# Designing an antibody Fv against an eL8-family protein

The target is a ribosomal protein eL8/eL30/eS12/Gadd45 domain-containing protein from Lactobacillaceae. The site is mostly helical, with a patch of nonpolar side chains bordered by basic residues and short loops.

Target sequence: MGQSNSEQQRVLQLLGLIRRAGQLVTGSELVLRGIQKEQVNYVFVASDSSATTRKQFTDKCNSHKIELSFDFNRTQLSVAIGIQRSVVAVTGKGFSKKIAQLLK

Starting Fv: VH: EVQLQQSGAELVKPGASVKLSCKASGYTFTSNAIHWVKQRPGQGLEWIGLILPLIEDAYYNEKFKTRATLTVDKSSSTAYMQLSSLTSEDSAVYYCAREKAFGHHFAFDVWGTGTTVTVSS VL: QIVLTQSPALMAASPGEKVTITCSVSSSSEFLSIHWYQQKSETSPKPWIYGTSNLASGVPIRFSGSGSGTSYSLTISSLEAEDAATYYCQQSSKAPATFGGGTKLEIK

Modelled complex:
Amino acid sequence: MGQSNSEQQRVLQLLGLIRRAGQLVTGSELVLRGIQKEQVNYVFVASDSSATTRKQFTDKCNSHKIELSFDFNRTQLSVAIGIQRSVVAVTGKGFSKKIAQLLK
Amino acid sequence: EVQLQQSGAELVKPGASVKLSCKASGYTFTSNAIHWVKQRPGQGLEWIGLILPLIEDAYYNEKFKTRATLTVDKSSSTAYMQLSSLTSEDSAVYYCAREKAFGHHFAFDVWGTGTTVTVSS
Amino acid sequence: QIVLTQSPALMAASPGEKVTITCSVSSSSEFLSIHWYQQKSETSPKPWIYGTSNLASGVPIRFSGSGSGTSYSLTISSLEAEDAATYYCQQSSKAPATFGGGTKLEIK
Repeated sequence: MGQSNSEQQRVLQLLGLIRRAGQLVTGSELVLRGIQKEQVNYVFVASDSSATTRKQFTDKCNSHKIELSFDFNRTQLSVAIGIQRSVVAVTGKGFSKKIAQLLK
Repeated sequence: EVQLQQSGAELVKPGASVKLSCKASGYTFTSNAIHWVKQRPGQGLEWIGLILPLIEDAYYNEKFKTRATLTVDKSSSTAYMQLSSLTSEDSAVYYCAREKAFGHHFAFDVWGTGTTVTVSS
Repeated sequence: QIVLTQSPALMAASPGEKVTITCSVSSSSEFLSIHWYQQKSETSPKPWIYGTSNLASGVPIRFSGSGSGTSYSLTISSLEAEDAATYYCQQSSKAPATFGGGTKLEIK
């Protein structure tokens, strides 16, 4: 437990808002494209994803210097954004900065 | 019973500011977003913005972003909206509303009692 | 932003008639659903239908909602006097949340 429950709940609430603001990219394929084009600024990969998936996104985010979190599982991410997803990325720099502050 | 009780009617002059309150009861205040909606006489409903009480962060309709400020006081379970630089176009009833998620749907399941603001010279 | 257009703006009908109110949406998406609110004179809006077709608590079964894509409706199978109100459609799937212009339903 690297983060408090209250800080995790704050980020999960914020993710739902970010989707409605049109600043969320979801799904592995679209997020990978967003990383490659450097159009995303914070990436979430579900903690219960395969080791292969976690490594793939770790390597891609590292090479593009994009922040990555494994703090949430698939259920938590999916409930927060209202759709079943294991990979979610934030395009907005303002929201990405707030997420980084909440998870720090 | 979930309730949103809003402050009483306001009569203000052009150029002034007003701060409206919305006191929540009957649920955990920090669990749901609070939205603010404007209704002019004989007109439809217009969304002003929302606030997430848990993180005290707000998101605005661009139309209102420079004049509206949404805040909360967690200890009193009260949401506030301040609207500045008032004109006659701001004469309206202002509602707060609680958001509830139903899967991927975000509906306003409880509306406040409304506050009438009248801007007159 | 997503524009909602309600039709008609004003209508009157007799008790027992079937009433349909429409809500057209300027663009649709995978997550779009339409909510409906009932507002009577000098009162706050009440949740009426959410997620396009689900009745809010306490709403009579003579009400129904339907639609998909860019076309949605609220239907009253047999109008009752207490149904006189203004009905608003709404989306909150994409910010800013937007409302239809409303349909004022009167009893003849």

Every structure and binding effect here comes from computational prediction, and none is measured. Numbering runs sequentially along each chain and follows no antibody scheme.

At the start, heavy-chain CDR-H2 covers target Leu14, Leu17 and Phe95. Heavy-chain Glu99 and Phe106 meet target Arg20, as does the backbone of light-chain Ala95, while CDR-L1 rests against target Ile83. This Fv is the first working design.

## CDR-H2 and the nonpolar patch

The first candidate combines heavy-chain Y59F with light-chain S92T, and in the modelled complex it binds less favorably than the working design. Heavy-chain Tyr59 lies against target Leu17, Ala21 and Phe95. Without its hydroxyl, the ring keeps only the first two, and nearby Asp57 stops packing against target Lys98. Light-chain residue 92 only grazes target Arg20 either way. Thinner coverage by CDR-H2 may contribute, though the two substitutions cannot be separated.

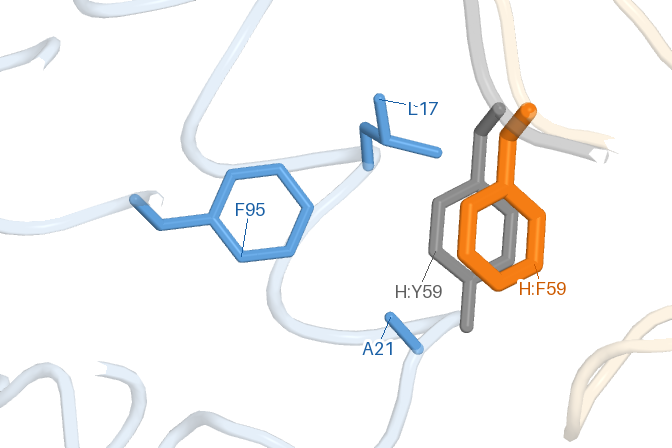
Heavy-chain Y59F, with the old side chain in gray, the new one in orange, and target Leu17, Ala21 and Phe95 in blue. Each close-up shows one of several predicted models, with close polar atoms joined by dashes; the text counts only contacts that most of the models share.

With heavy-chain L50F and Y59R, predicted binding suffers badly. Both original residues touch target Leu17, and the variant has no reliable placement from which to read new contacts. A larger ring could crowd the patch, and arginine brings positive charge to a nonpolar surface with basic surroundings.

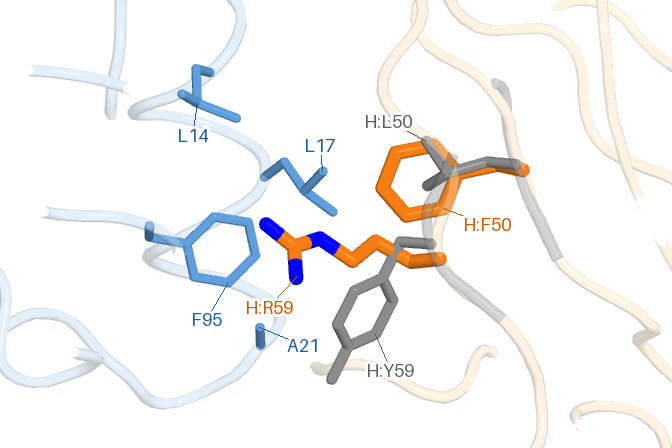
Heavy-chain L50F and Y59R, overlaid on the earlier pose beside target Leu14, Leu17, Ala21 and Phe95.

## The heavy-chain loops and their light-chain neighbors

Relative to the working design, heavy-chain A101L with F102V makes the predicted interaction stronger. Neither original residue holds a steady contact. Leu101 now reaches target Gly82, while Val102 still has no lasting partner. Heavy-chain Phe106 also gains target Arg19, although heavy-chain Asp57 loses its packing against target Lys98. Leucine's longer reach is a plausible reason, but valine could help by shaping the loop. Both substitutions carry forward.

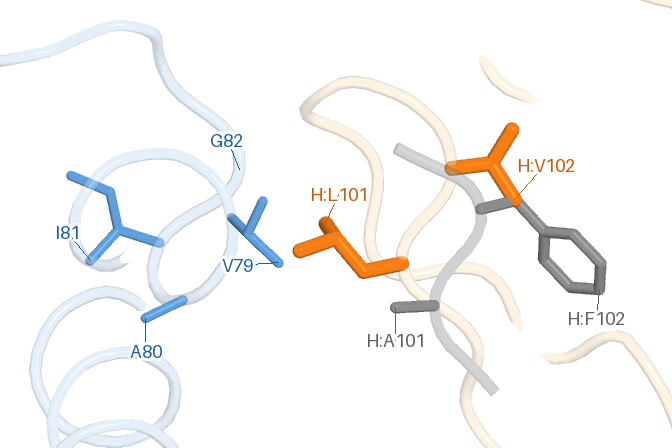
Heavy-chain A101L and F102V near target Val79, Ala80, Ile81 and Gly82.

In simulations, the heavy-chain L52H and I55W candidate binds far less favorably than the new working design. Leu52 sits against target Leu17, and Ile55 against target Arg10 and Leu14. The variant's position is uncertain, so it is only an inference that a polar imidazole and a bulky indole fit this helix less well than aliphatic side chains.

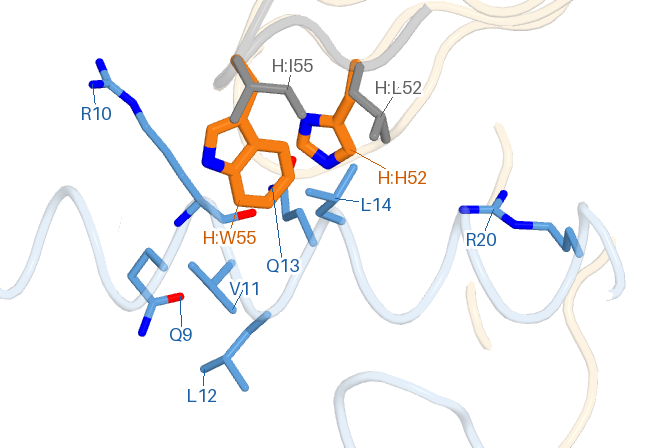
Heavy-chain L52H and I55W, superimposed on the earlier pose with target Gln9 through Leu14 and Arg20.

For heavy-chain F106A with light-chain S93T, computed binding suffers greatly. Heavy-chain Phe106 spans target Arg19 and Arg20, whereas alanine reaches only Arg20. Heavy-chain Leu54 and Leu101 also lose target Gln13 and Gly82, respectively. Light-chain residue 93 stays marginal, and light-chain Ala95 gains target Ala21. Removing a ring that can lie along arginine side chains probably leaves the interface underfilled.

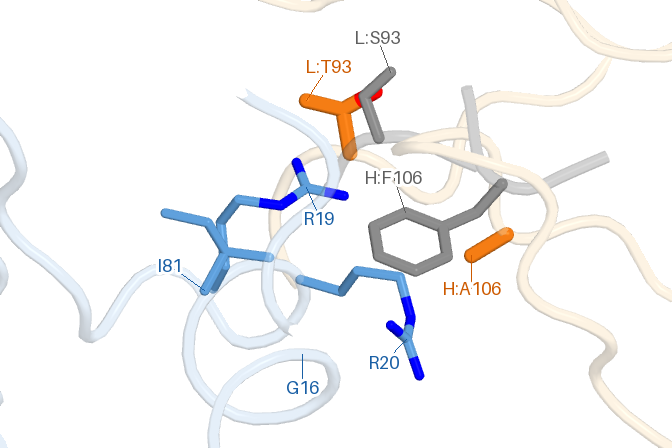
Heavy-chain F106A and light-chain S93T with target Gly16, Arg19, Arg20 and Ile81.

Heavy-chain S31F and E99T make the modelled interaction much weaker than the working design's. Ser31 only brushes target Gln13, but Glu99 forms a salt bridge with target Arg20. No dependable pose emerges. Threonine cannot supply that charge pairing, which makes it the likelier culprit, though the added phenyl ring may also interfere.

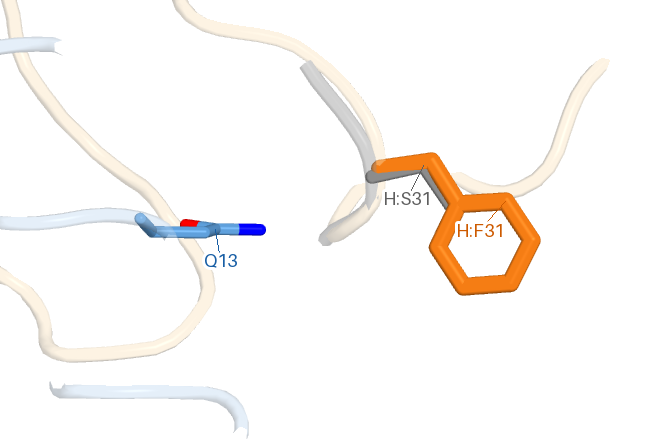
Heavy-chain S31F, placed on the earlier pose next to target Gln13.

The candidate carrying heavy-chain I55V and light-chain F31I is predicted to bind far less favorably. In the working design, heavy-chain Ile55 contacts target Arg10 and Leu14, and light-chain Phe31 contacts target Ile83 and Arg85. The variant cannot be placed with confidence. Both substitutions stay hydrophobic but remove surface, which suggests that shape matters as well as greasiness.

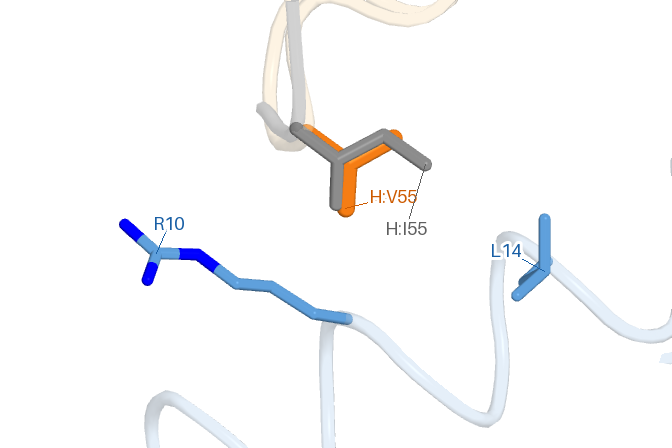
Heavy-chain I55V, overlaid on the earlier pose with target Arg10 and Leu14.

With heavy-chain G103Q and light-chain F31M, expected binding again suffers heavily. Heavy-chain Gly103 skims target Gly82, light-chain Phe31 covers the adjoining target loop, and the new contacts are unresolved. Glutamine may restrict a turn that glycine allows, and flexible methionine may be a poor stand-in for a flat ring.

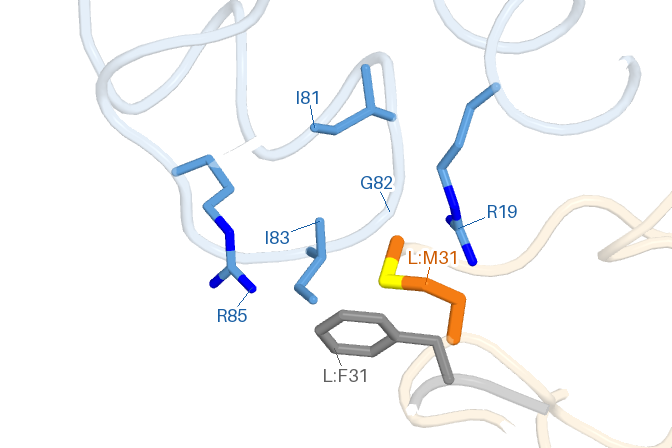
Light-chain F31M with target Arg19, Ile81, Gly82, Ile83 and Arg85.

Relative to the working design, heavy-chain G103R and F106Q make the predicted interaction far weaker. Arg103 finds no steady partner, and Gln106 trades the ring's packing against target Arg19 and Arg20 for a hydrogen bond to Arg19. Heavy-chain Leu101 loses target Gly82. On the light chain, Glu30 gains target Ile83, while Phe31 and Ser93 engage target Arg19. These additions apparently cannot make up for the changes in CDR-H3.

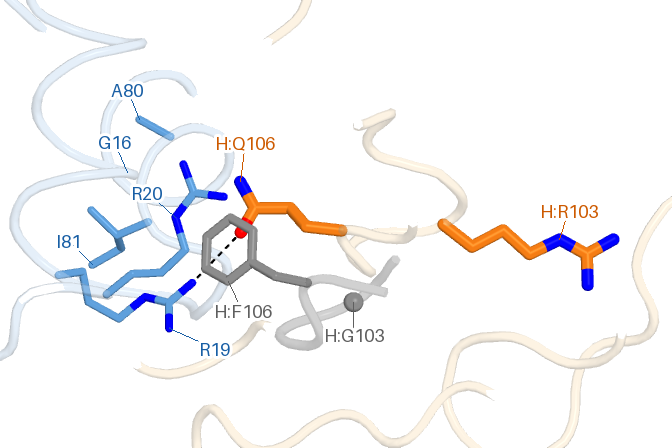
Heavy-chain G103R and F106Q with target Gly16, Arg19, Arg20, Ala80 and Ile81.

## CDR-H2 and the light-chain edge

In the modelled complex, the heavy-chain L52N and L54I candidate binds far less favorably. Leu52 covers target Leu17, while Leu54 lies along target Gln9, Arg10 and Gln13. There is no trustworthy pose for the variant. Asparagine would put an amide against a nonpolar surface, and isoleucine branches closer to the backbone than leucine, so either might spoil the fit.

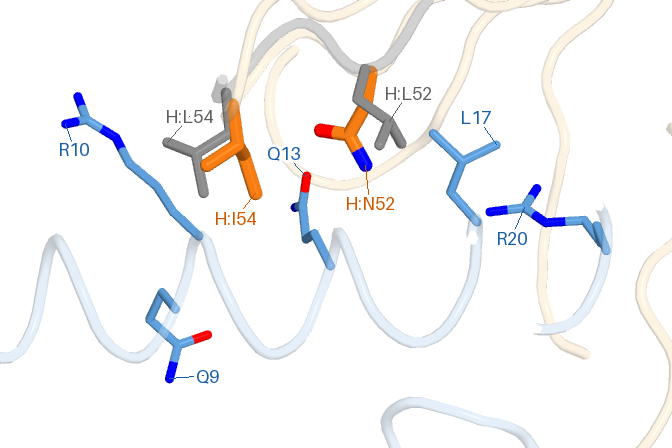
Heavy-chain L52N and L54I, superimposed on the earlier pose with target Gln9, Arg10, Gln13, Leu17 and Arg20.

For heavy-chain Y59K with light-chain S93K, predicted binding suffers severely. Heavy-chain Lys59 gives up all of tyrosine's packing, and light-chain Lys93 puts a positive charge near target Arg19, which serine only grazed. The Fv shifts: heavy-chain Leu54 leaves target Gln9 and picks up Leu14, Phe95 and Lys98. Heavy-chain Thr30 loses its backbone hydrogen bond to target Gln13, and heavy-chain Leu50 loses target Leu17. Lost packing and charge repulsion are both reasonable explanations.

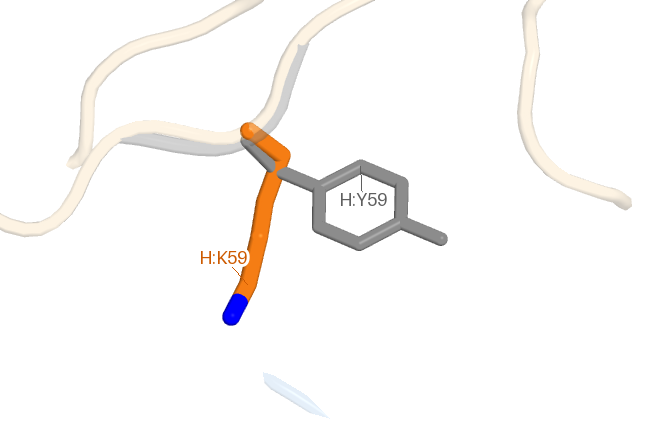
Heavy-chain Y59K, with the old binder laid onto the new pose.

Against the working design, heavy-chain Y59L with light-chain K94R makes the computed interaction stronger. Heavy-chain Leu59 keeps target Leu17 and Ala21 and exchanges Phe95 for Arg20. Light-chain Lys94 hardly reaches target Arg20, whereas Arg94 settles against target Gly22.

Elsewhere, heavy-chain Asp57 gains target Leu17, and light-chain Glu30 and Phe31 gain target Ile83 and Arg19, respectively, while CDR-H3 loses packing against target Gly82 and Arg19. Leucine seems to preserve the nonpolar cover while arginine extends the edge, but neither can take sole credit. Both join the working design.

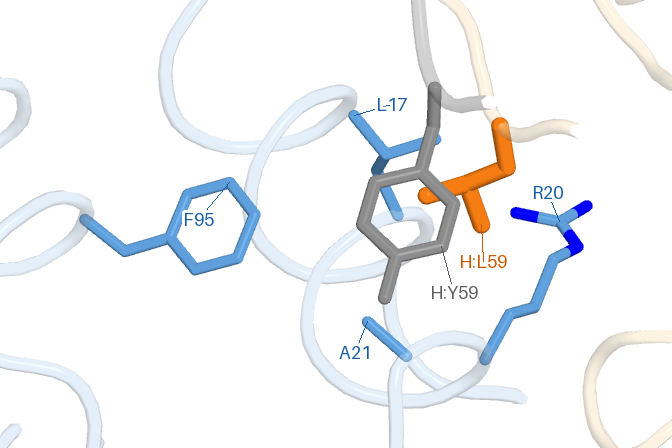
Heavy-chain Y59L with target Leu17, Arg20, Ala21 and Phe95.

In simulations, the candidate with heavy-chain L59Q and light-chain E30L binds far less favorably than this updated design. Heavy-chain Leu59 covers target Leu17, Arg20 and Ala21, while light-chain Glu30 touches target Ile83 and forms a salt bridge with target Arg85. The variant has no clear binding mode. Making a nonpolar contact polar and removing a complementary charge could each be costly.

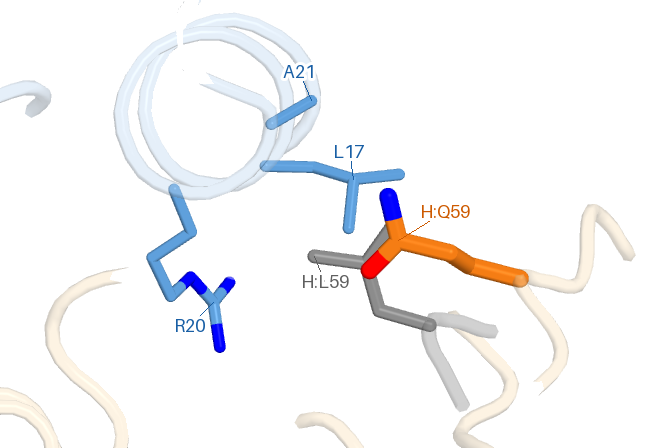
Heavy-chain L59Q beside target Leu17, Arg20 and Ala21.

With heavy-chain D57Y and L59Y, predicted binding improves. Asp57 touches target Leu17 and pairs with target Lys98. Tyr57 gives up that salt bridge but spreads across target Leu14, Leu17, Phe95 and Lys98. The restored Tyr59 again covers target Leu17, Ala21 and Phe95.

Heavy-chain Phe106 gains packing against target Arg20, while the light chain loses some contacts with target Ile83 and Arg19. The likely lesson is that two rings burying the patch can outweigh a charge pair at its rim. Both substitutions are kept.

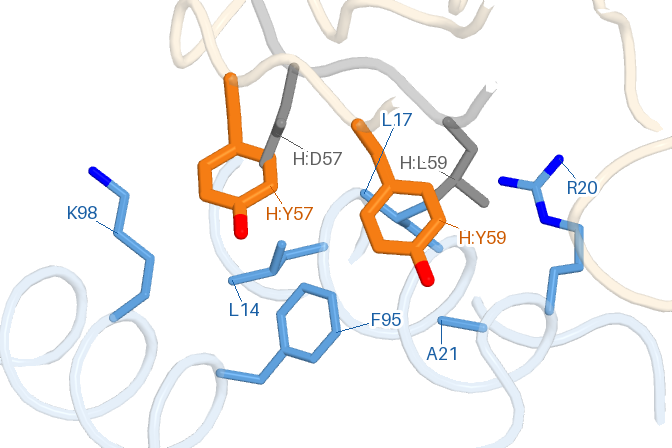
Heavy-chain D57Y and L59Y with target Leu14, Leu17, Arg20, Ala21, Phe95 and Lys98.

Relative to that working design, heavy-chain L52M and Y59D make the modelled interaction much weaker. Leu52 by now contacts target Gln13, Leu14 and Leu17, and methionine misses Leu14. Asp59 retains none of tyrosine's contacts. Heavy-chain Phe106 and light-chain Phe31 both gain target Arg19, without rescuing the result. Even on a basic target, an acid appears poorly suited to a position facing nonpolar residues.

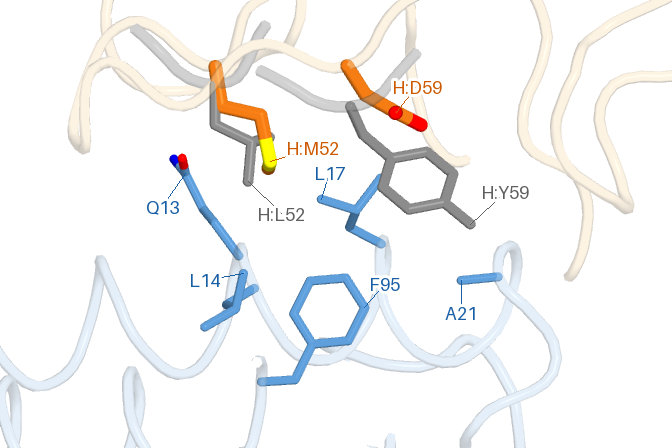
Heavy-chain L52M and Y59D with target Gln13, Leu14, Leu17, Ala21 and Phe95.

## Around target Gln13 and Arg20

The heavy-chain L52S and F106W candidate binds far less favorably in the computed complex. Ser52 replaces leucine's broad packing with a hydrogen bond to target Gln13. Trp106 keeps target Arg20 and adds Gly16 and Ile81. Heavy-chain Leu54 gains a backbone hydrogen bond to target Arg10, but heavy-chain Leu101 loses target Val79. Losing leucine may be the main cost, which leaves the merit of tryptophan alone unknown.

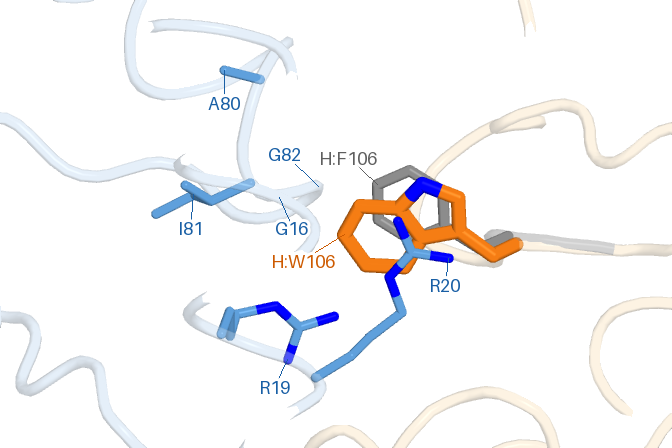
Heavy-chain F106W among target Gly16, Arg19, Arg20, Ala80, Ile81 and Gly82.

For heavy-chain L52G with L101I, expected binding suffers sharply. Leu52 covers target Gln13, Leu14 and Leu17, and Leu101 meets target Val79 and Gly82. The variant's placement is too uncertain to interpret. Glycine removes the side chain and may loosen CDR-H2, consistent with the other losses involving position 52, though isoleucine's different branching could add to the damage.

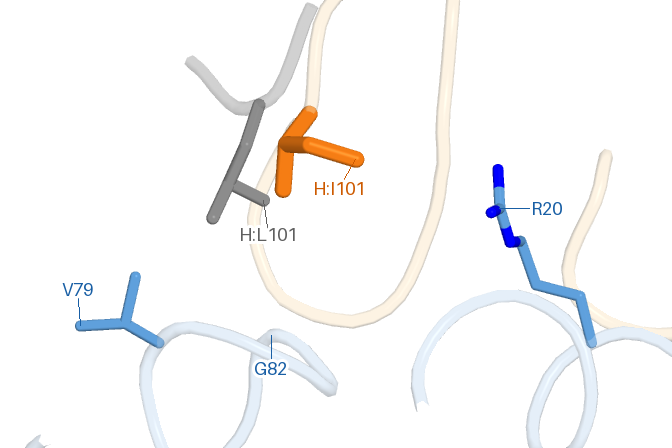
Heavy-chain L101I, overlaid on the earlier pose with target Arg20, Val79 and Gly82.

Compared with the working design, heavy-chain S31H and light-chain A95E make the predicted interaction weaker. Heavy-chain residue 31 only brushes target Gln13 in either form. Light-chain Glu95 keeps alanine's backbone hydrogen bond with target Arg20 and adds both packing and a salt bridge to it, while heavy-chain Leu52 loses target Gln13. These mostly favorable-looking contacts do not explain the decline.

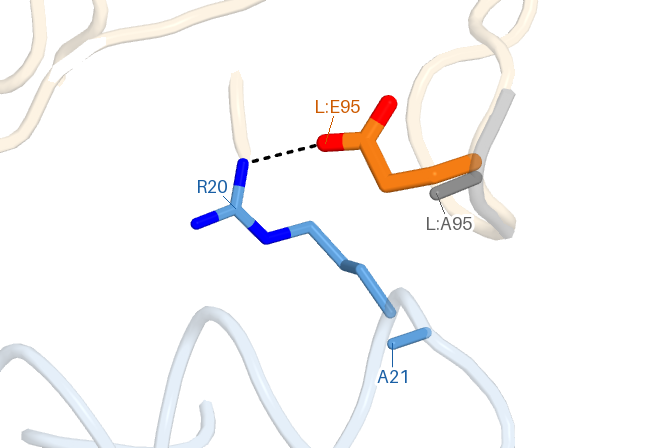
Light-chain A95E beside target Arg20 and Ala21.

## The whole interface

The best design overall is the candidate that introduces heavy-chain Tyr57 and restores Tyr59. It differs from the start by heavy-chain D57Y, A101L and F102V and light-chain K94R, and it is predicted to bind far more favorably, with a confidently modelled interface.

Final Fv: VH: EVQLQQSGAELVKPGASVKLSCKASGYTFTSNAIHWVKQRPGQGLEWIGLILPLIEYAYYNEKFKTRATLTVDKSSSTAYMQLSSLTSEDSAVYYCAREKLVGHHFAFDVWGTGTTVTVSS VL: QIVLTQSPALMAASPGEKVTITCSVSSSSEFLSIHWYQQKSETSPKPWIYGTSNLASGVPIRFSGSGSGTSYSLTISSLEAEDAATYYCQQSSRAPATFGGGTKLEIK

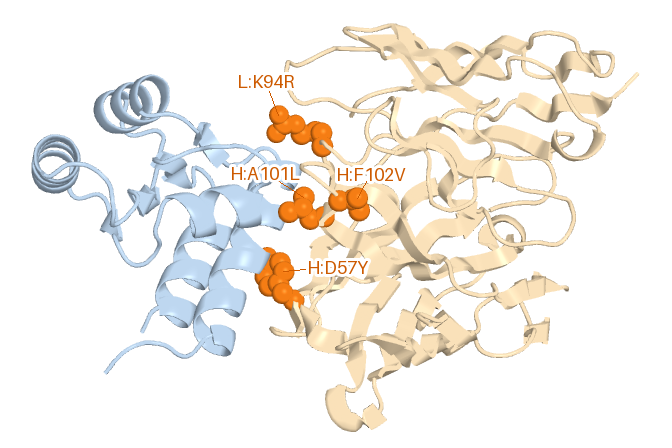
The final complex, with the target in pale blue, the binder in pale orange, and side chains that differ from the start as orange spheres.

Because the substitutions come in pairs, preferences at single positions remain inferences. The predictions favor a broad hydrophobic cover over target Leu14, Leu17, Ala21 and Phe95 and along the adjoining helix. Heavy-chain Leu50, Leu52, Leu54 and Ile55 supply the aliphatic part, and Tyr57 and Tyr59 the aromatic part, with leucine also workable at 59.

Around target Arg20, they favor an acid at heavy-chain 99, an aromatic ring at heavy-chain 106 and the backbone hydrogen bond from light-chain Ala95. At the edges, heavy-chain Leu101 reaches target Val79 and Gly82, light-chain Phe31 covers target Ile83, and light-chain Arg94 rests on target Gly22 while hydrogen bonding to the backbone of target Arg19.

The predictions argue against charged or amide side chains at heavy-chain 59, against replacing heavy-chain Leu52, Ile55 or Gly103, and against removing the rings at heavy-chain 106 and light-chain 31. They generally favor keeping well-fitted nonpolar packing over trading it for a new hydrogen bond.